User: The target is a bacterial Pleckstrin homology domain-containing protein from Actinomycetota.

Target sequence: MATLAVEGDELHLQLSTWEKIGAFHSDIRVPTDSVAAVDVATVPRSTVRGMRSPGTGLPGVVALGTWRYRGGPDFIAVYRNRPSVVVTLRNQPFTRLIVSVDDPDAVAAEIRRAIPSAAA

Starting nanobody, numbered sequentially along the chain: QVQLVESGGGLVQSGDSLRLSCTASGRTSLILIMGWYRQAPGKRRELVADIFPDDRTNYADSVKGRFTISRDNTKDTVYLQMNSLKPEDTAVYYCNAILILGGEQYWGKGTQVTVSS

Co-folded model of the target and the binder:
Amino acid sequence: MATLAVEGDELHLQLSTWEKIGAFHSDIRVPTDSVAAVDVATVPRSTVRGMRSPGTGLPGVVALGTWRYRGGPDFIAVYRNRPSVVVTLRNQPFTRLIVSVDDPDAVAAEIRRAIPSAAA
Amino acid sequence: QVQLVESGGGLVQSGDSLRLSCTASGRTSLILIMGWYRQAPGKRRELVADIFPDDRTNYADSVKGRFTISRDNTKDTVYLQMNSLKPEDTAVYYCNAILILGGEQYWGKGTQVTVSS
Repeated sequence: MATLAVEGDELHLQLSTWEKIGAFHSDIRVPTDSVAAVDVATVPRSTVRGMRSPGTGLPGVVALGTWRYRGGPDFIAVYRNRPSVVVTLRNQPFTRLIVSVDDPDAVAAEIRRAIPSAAA
Repeated sequence: QVQLVESGGGLVQSGDSLRLSCTASGRTSLILIMGWYRQAPGKRRELVADIFPDDRTNYADSVKGRFTISRDNTKDTVYLQMNSLKPEDTAVYYCNAILILGGEQYWGKGTQVTVSS
């Protein structure tokens, strides 16, 4: 399963070997200042949007890879029965990272602490 | 193409154990997820347990602590160890494989498990 962690000034989405193969993608690193929002959710049907290109997907079971749509694309690594973190990005190749993680509240809190204050 | 063959079903009494096996053949190197579903009479097919390539597992709430999914070293055979069986576990149990890329699913023919009180 993927991990999502703050490493210095970057947010690092680390994929396992199987996830890299299934997603047709390597690890993703984005600046922490590119993070516009962080949410914790069970991934509802409306969260996964668009067409998979490329990746692995079976609705309601697994979604792994790139989902392209108007306002996208999203990178998705979600599995059923696992909570997810939704990271909304600005000025990045992906509009959102949607990732199943073991402790979503802790992960979201870590990311939020790393977001520069808009008032600063 | 992947073929799945289940075995190990049968008639047992409440509190007994059974072990189901499912062997995959064909293009098994493309399998991402293997698992077990069940369908009781008049109900929809439901997930019982699945296992991922890194050996992470998921279980339905109704079977947690009683059932264990496992896989042999080749990853072509999965097992479902079913302990403390209840009449509510009575169903046809289906093996399932989900392939990398495209997410194609393959199903076995199913094996009947019947638990009498």

Reply: All structures and binding effects here are computed rather than measured.

User: The first trial makes G103L and Q105Y in the binder's CDR3. The starting design has no reliable pose, so neither old residue has known contacts. Rate the pair: helps, hurts, or neutral?

Reply: Hurts, by prediction. The variant has no reliable pose either, so contacts cannot explain the drop. The starting design remains the parent.

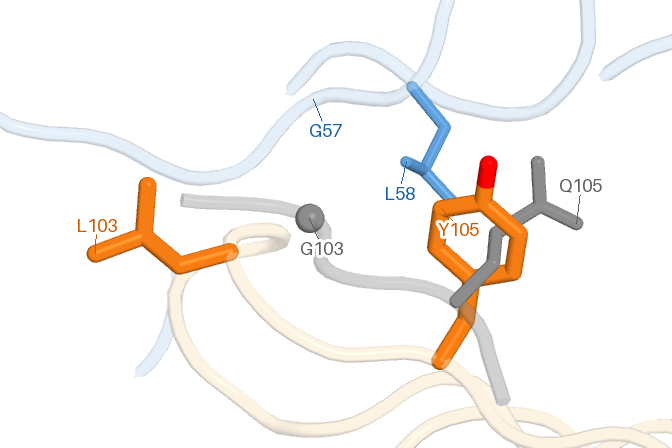
G103L and Q105Y near the target's Gly57 and Leu58, with old side chains gray, new ones orange and target residues blue. Only one of the repeated predictions is pictured each time, with dashes for its possible hydrogen bonds; the text follows the consensus of the predictions, so the two can differ.

User: R56W replaces the binder's Arg56 in CDR2, also without known contacts. Assuming it were built, would it beat the parent?

Reply: Most likely, yes, the predictions say. A credible pose appears, with Trp56 against the target's Met1, Arg82 and Asp102. The broad ring probably supplies a packing surface that settles the loop. R56W is carried forward.

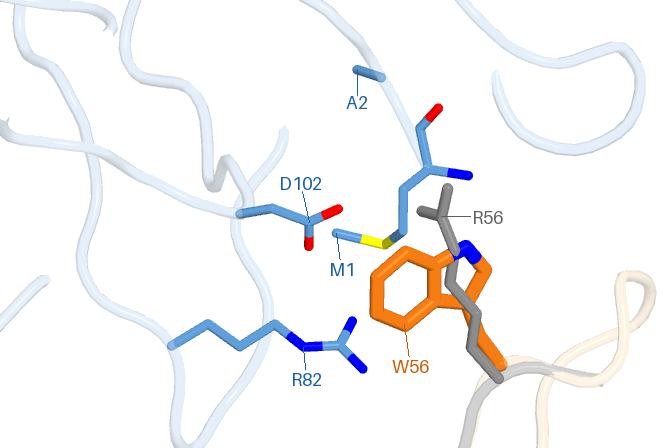
R56W beside the target's Met1, Arg82 and Asp102.

User: The binder's Ile100, in CDR3, rests on the target's helical residues Ile21 and Gly22. Does I100T leave binding intact?

Reply: No, it is predicted to impair binding, and the pose becomes uncertain. Threonine is smaller and more polar, and likely covers this nonpolar patch poorly. Ile100 stays.

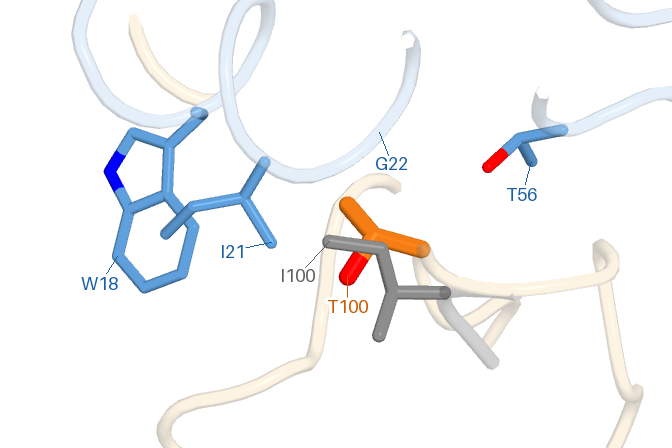
I100T with the target's Trp18, Ile21 and Gly22.

User: The binder's Leu32, in CDR1, only grazes the target's Trp18, Thr56 and Leu64. How does L32E compare with the parent in affinity?

Reply: Its predicted affinity falls far short, and no dependable pose remains. Even a light contact can be a costly place for a charge, presumably because glutamate gives up water among mostly nonpolar neighbors. Leu32 is kept.

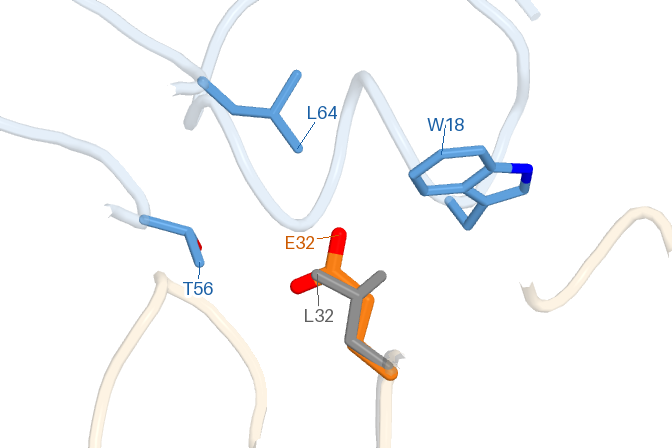
L32E laid onto the parent's pose, near the target's Trp18, Thr56 and Leu64.

User: W56Q and N58T both lie in CDR2. The binder's Trp56 packs against the target's Met1, Arg82 and Asp102, while its Asn58 brushes the target's Arg80, Asn81 and Arg82. Do they help, hurt, or make no difference?

Reply: They hurt in the model, which no longer places the binder with confidence. Losing the tryptophan's packing is a plausible cause, but the mutations are not separated. Neither is kept.

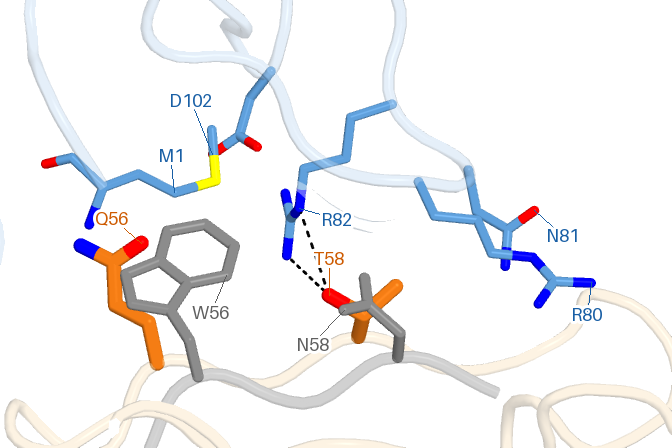
W56Q and N58T with the target's Met1, Arg80, Asn81, Arg82 and Asp102.

User: N58Q alters that same light contact, and comes with L101K in CDR3. The binder's Leu101 lies against the target's Phe24, and its backbone hydrogen-bonds to the target's Thr56. Would this variant beat the parent?

Reply: Probably not; it is predicted to fall far short, with no reliable pose. A charged lysine may be a poor partner for the nonpolar Phe24, though this trial alone cannot assign blame. The parent stands.

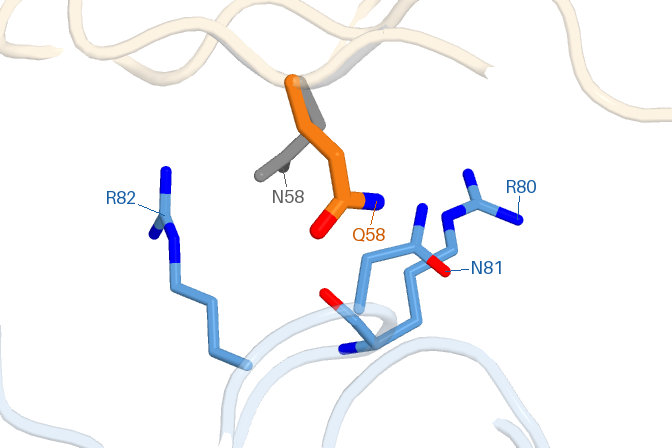
N58Q laid onto the parent's pose, beside the target's Arg80, Asn81 and Arg82.

User: The binder's Phe52, in CDR2, packs against Tyr79 on a target strand. Does F52L leave binding intact?

Reply: Yes, and it improves predicted binding. Leu52 keeps the Tyr79 contact. The binder's Asp54 gains a salt bridge to the target's Arg82, though it also nears the like-charged Asp102. The binder's Ile100 reaches the target's Trp18, while Trp56 loses the target's Met1. The smaller side chain may let the surfaces fit together better. F52L joins the parent.

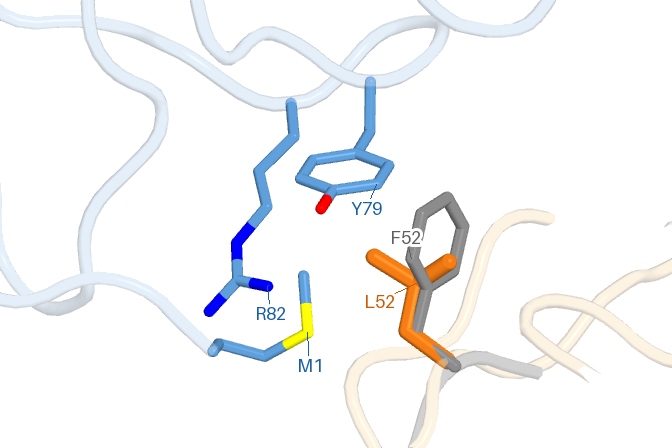
F52L, with the old binder laid onto the new pose, near the target's Met1, Tyr79 and Arg82.

User: Besides that salt bridge and its closeness to Asp102, the binder's Asp54 touches the target's Met1. How does D54Y compare with the parent?

Reply: It falls far short in predicted affinity, and the pose is no longer trustworthy. Tyrosine removes any repulsion from Asp102, but the lost salt bridge and added bulk probably cost more. Asp54 stays.

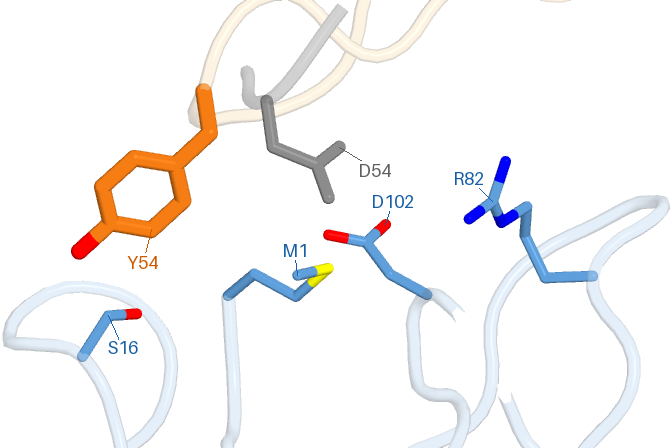
D54Y with the target's Met1, Arg82 and Asp102.

User: The binder's Asn58 now packs against and hydrogen-bonds to the target's Asn81. Rate N58Q alone: helps, hurts, or neutral?

Reply: Neutral, as computed. Gln58 trades Asn81 for packing on the target's Arg80. The binder's Leu32 gains the target's Val62, while its Leu47 and Ile98 lose the target's Arg80 and Leu58, respectively. These changes seem to cancel, and Asn58 stays. This points to L101K as the likelier culprit earlier, although the parent differed then.

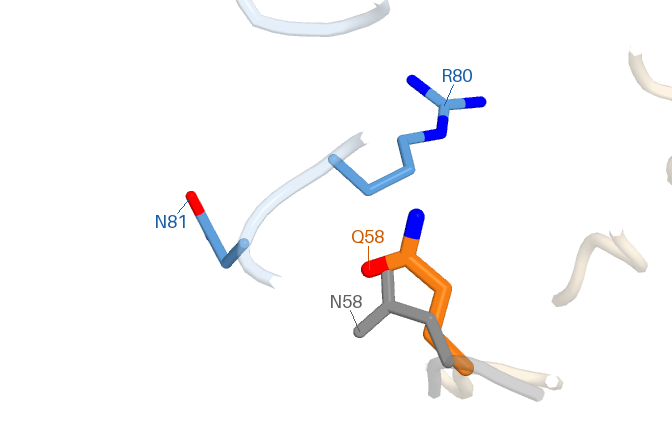
N58Q beside the target's Arg80 and Asn81.

User: N58S shortens that same residue facing the target's Asn81. If built, would it beat the parent?

Reply: Most likely, yes, according to the model. Ser58 keeps both the hydrogen bond and the packing. The target's Arg82 switches its salt bridge from the binder's Asp54 to Asp50. Asp54 leaves the target's Asp102 and hydrogen-bonds to the backbone of the target's Met1, which Trp56 touches again. A compact polar residue apparently lets its neighbors find better partners. N58S is carried forward.

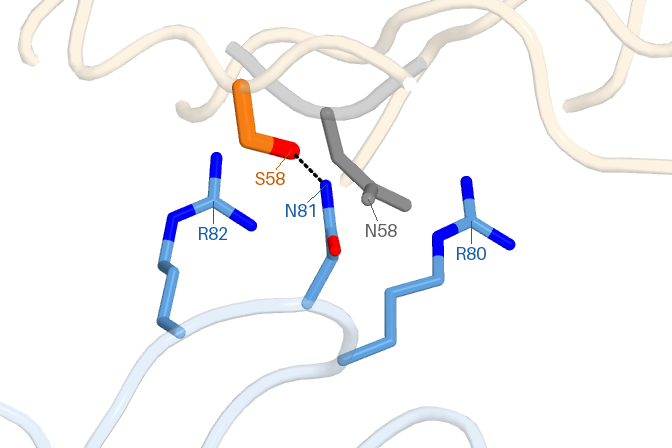
N58S with the target's Arg80, Asn81 and Arg82.

User: The binder's Asp50, in CDR2, packs on the target's Arg80 and forms salt bridges with it and Arg82. The binder's Leu101 touches the target's Ile21 and Phe24, with its backbone bonded to the target's Thr56. Do D50E and L101F together leave binding intact?

Reply: No, they impair predicted binding, and the pose shifts. Glu50 holds Arg80 but loses Arg82. Phe101 lies on the target's Ile21 and Gly22, giving up Phe24 and the backbone bond. The binder's Tyr37 also loses its hydrogen bond to Arg80, although CDR1 gains some packing. Either larger side chain could be upsetting the fit, and neither is kept.

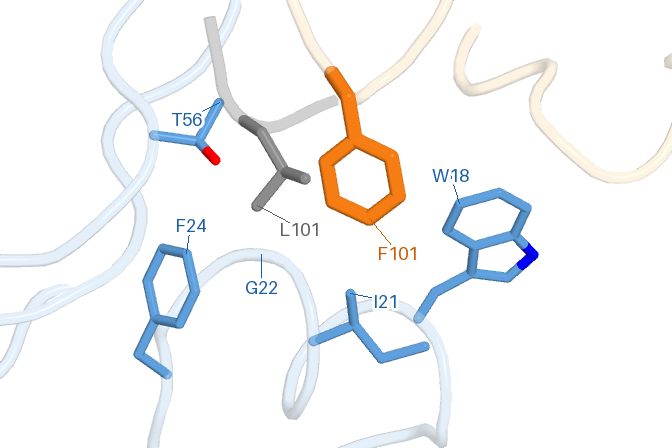
L101F near the target's Ile21, Gly22, Phe24 and Thr56.

User: The binder's Ser58 packs against and hydrogen-bonds to the target's Asn81. How does S58D compare with the parent in affinity?

Reply: It is predicted to fall short. The pose moves, and Asp58 hardly reaches Asn81. The target's Arg82 pairs with the binder's Asp54 again instead of Asp50. Another negative charge may disturb the existing pairings, even with arginines nearby. Ser58 stays.

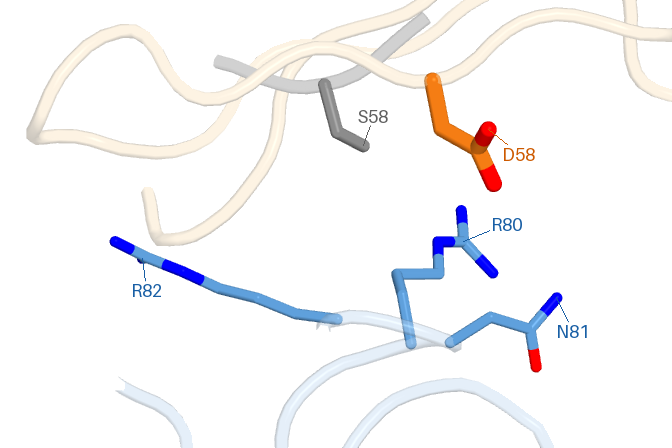
S58D beside the target's Arg80, Asn81 and Arg82.

User: The binder's Ile100 now sits against the target's Trp18, Ile21 and Gly22. Rate I100D: helps, hurts, or neutral?

Reply: It hurts badly in the prediction, leaving no credible pose. Together with the milder loss from threonine, this suggests the helix wants a hydrophobic partner and tolerates a charge even less than a hydroxyl. Ile100 is retained.

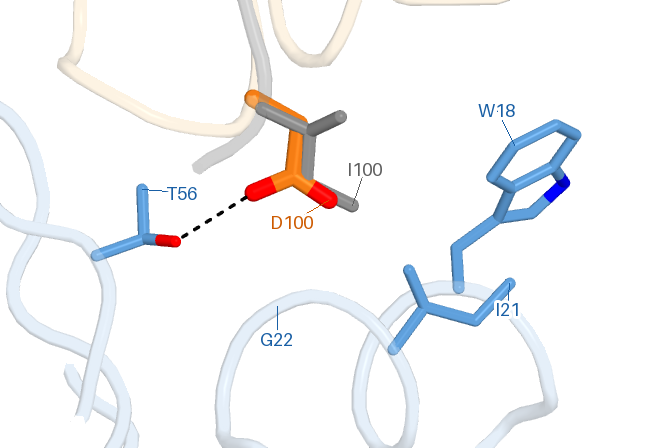
I100D with the target's Trp18, Ile21 and Gly22.

User: W56R and Y59F come together in CDR2. The binder's Trp56 packs on the target's Met1, Arg82, Ser100, Val101 and Asp102, with a backbone hydrogen bond to Arg82. The backbone of the binder's Tyr59 bonds to the target's Asn81. Would this variant beat the parent?

Reply: Most likely, yes, going by the predictions. Arg56 packs only on Met1 and Asp102, but adds a salt bridge to Asp102. Phe59 keeps the backbone bond, which needs no hydroxyl, and the binder's Leu52 gains packing on Met1 as Asp54 loses it. The charge pair is an appealing explanation, but neither mutation is tested alone here. Arg56 is also the starting residue, so its value seems to depend on the surrounding changes. Both are carried forward.

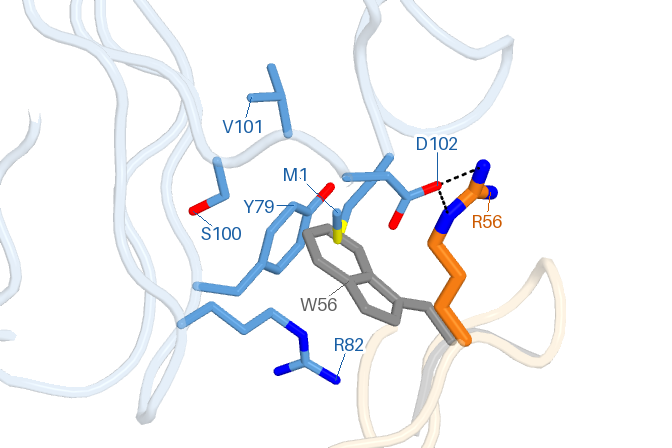
W56R among the target's Met1, Arg82, Ser100, Val101 and Asp102.

User: The binder's Ser58 still hydrogen-bonds to the target's Asn81, and packs against it and Arg82. Does S58Y leave binding intact?

Reply: No, predicted binding is severely impaired. Tyr58 touches only Arg82. The binder's Phe59 loses its bond to Asn81, Arg56 its packing on the target's Asp102, and Ile98 its contact with the target's Leu58. The ring is probably too bulky and wedges the surfaces apart. Ser58 stays.

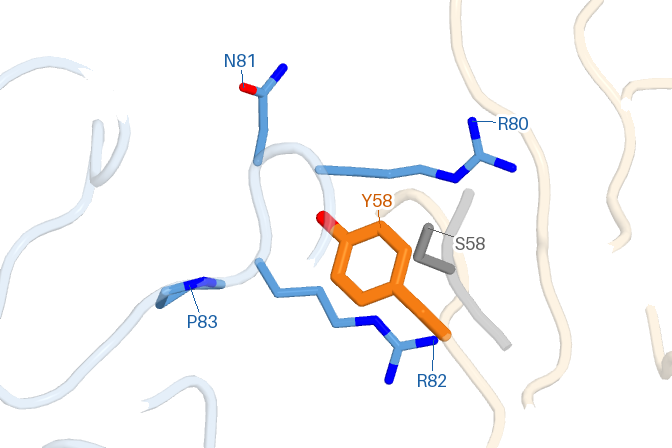
S58Y with the target's Arg80, Asn81, Arg82 and Pro83.

User: The binder's Leu52 nestles among the target's Met1, Tyr79 and Arg82. How does L52F compare with the parent?

Reply: Its computed affinity falls far short, with no dependable pose. This agrees with the earlier gain from leucine and suggests the site is tight for a ring. Phe52 does allow a pose alongside Trp56, so context probably matters too. Leu52 stays.

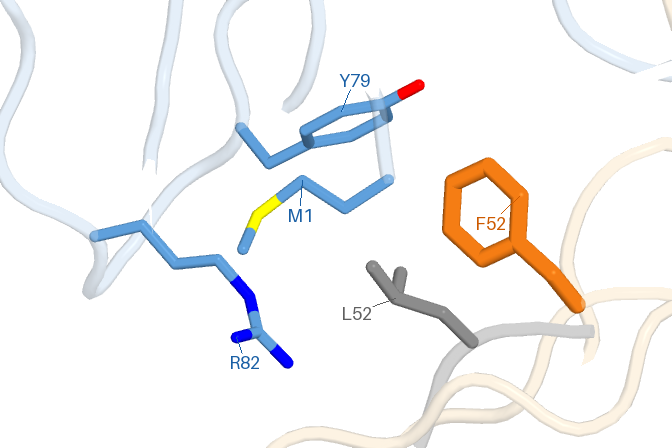
L52F near the target's Met1, Tyr79 and Arg82.

User: The binder's Thr57, in CDR2, just skims the target's Arg82. Rate T57L: helps, hurts, or neutral?

Reply: Neutral, by prediction. Leu57 makes equally slight contact. The binder's Arg56 and Ser58 gain hydrogen bonds involving the backbone, to the target's Arg82 and Asn81 respectively, while its Ile33 loses the target's Val62. This side chain likely contributes little to the interface. The parent keeps Thr57.

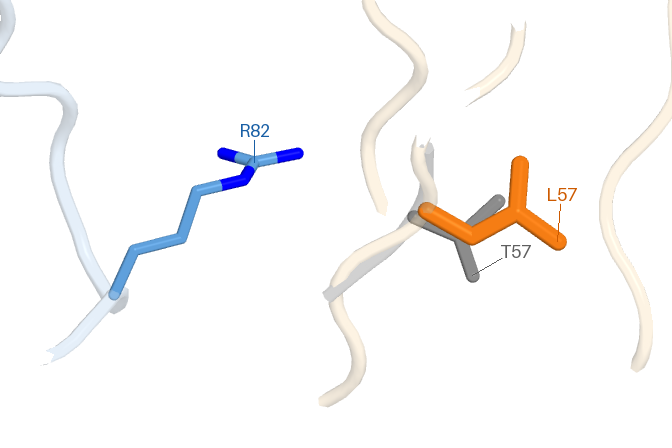
T57L beside the target's Arg82.

User: G35D, in CDR1, comes with D50R. The binder's Gly35 lightly touches the target's Arg80, and its Asp50 packs on Arg80 and forms salt bridges with it and Arg82. If built, would this variant beat the parent?

Reply: Probably not; it is expected to fall far short, and no reliable pose survives. Arg50 would face positive charges, while Asp35 adds a side chain where there may be no room. Either could be responsible, and neither is kept.

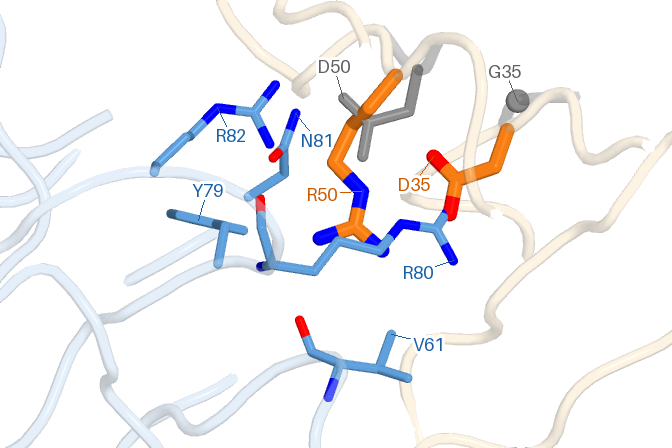
G35D and D50R laid onto the parent's pose, near the target's Tyr79, Arg80 and Arg82.

User: Which design is best overall, and what does this target want from a binder?

Reply: The best carries F52L, N58S and Y59F, with position 56 back at arginine. It is predicted to bind far better than the starting design, with a confidently modelled interface.

Final sequence: QVQLVESGGGLVQSGDSLRLSCTASGRTSLILIMGWYRQAPGKRRELVADILPDDRTSFADSVKGRFTISRDNTKDTVYLQMNSLKPEDTAVYYCNAILILGGEQYWGKGTQVTVSS

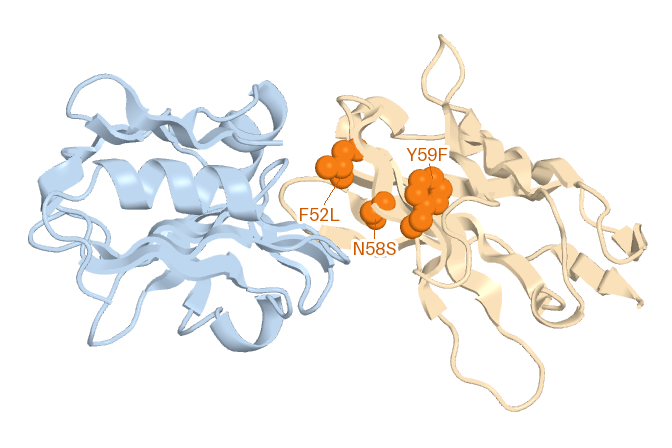
The whole final complex, with the target pale blue, the binder pale orange and side chains that differ from the start as orange spheres.

The predictions favor a binder that serves two regions. One is the target's polar loop from Arg80 to Arg82. The binder's Asp50 pairs with both arginines, its Tyr37 and Asn96 hydrogen-bond to Arg80, and its Leu47 packs alongside. A small, uncharged polar residue at binder position 58 suits the target's Asn81, which also bonds to the backbone of position 59. Nearby, the models favor leucine at 52 against the target's Met1 and Tyr79, aspartate at 54, and, in this setting, arginine at 56 opposite the target's Asp102.

The other region is largely nonpolar, and the predictions favor aliphatic side chains there. The binder's Leu32, Ile100 and Leu101 cover the target's Trp18, Ile21, Gly22 and Phe24, while its Ile33 and Ile98 meet the target's Val62, Leu58 and Val61.

The predictions argue against charges at binder positions 32 and 100, threonine at 100, aspartate at 58, and aromatic rings at 52, 54 or 58. Replacing Asp50 or Leu101 also looks risky, though that evidence comes only from paired mutations.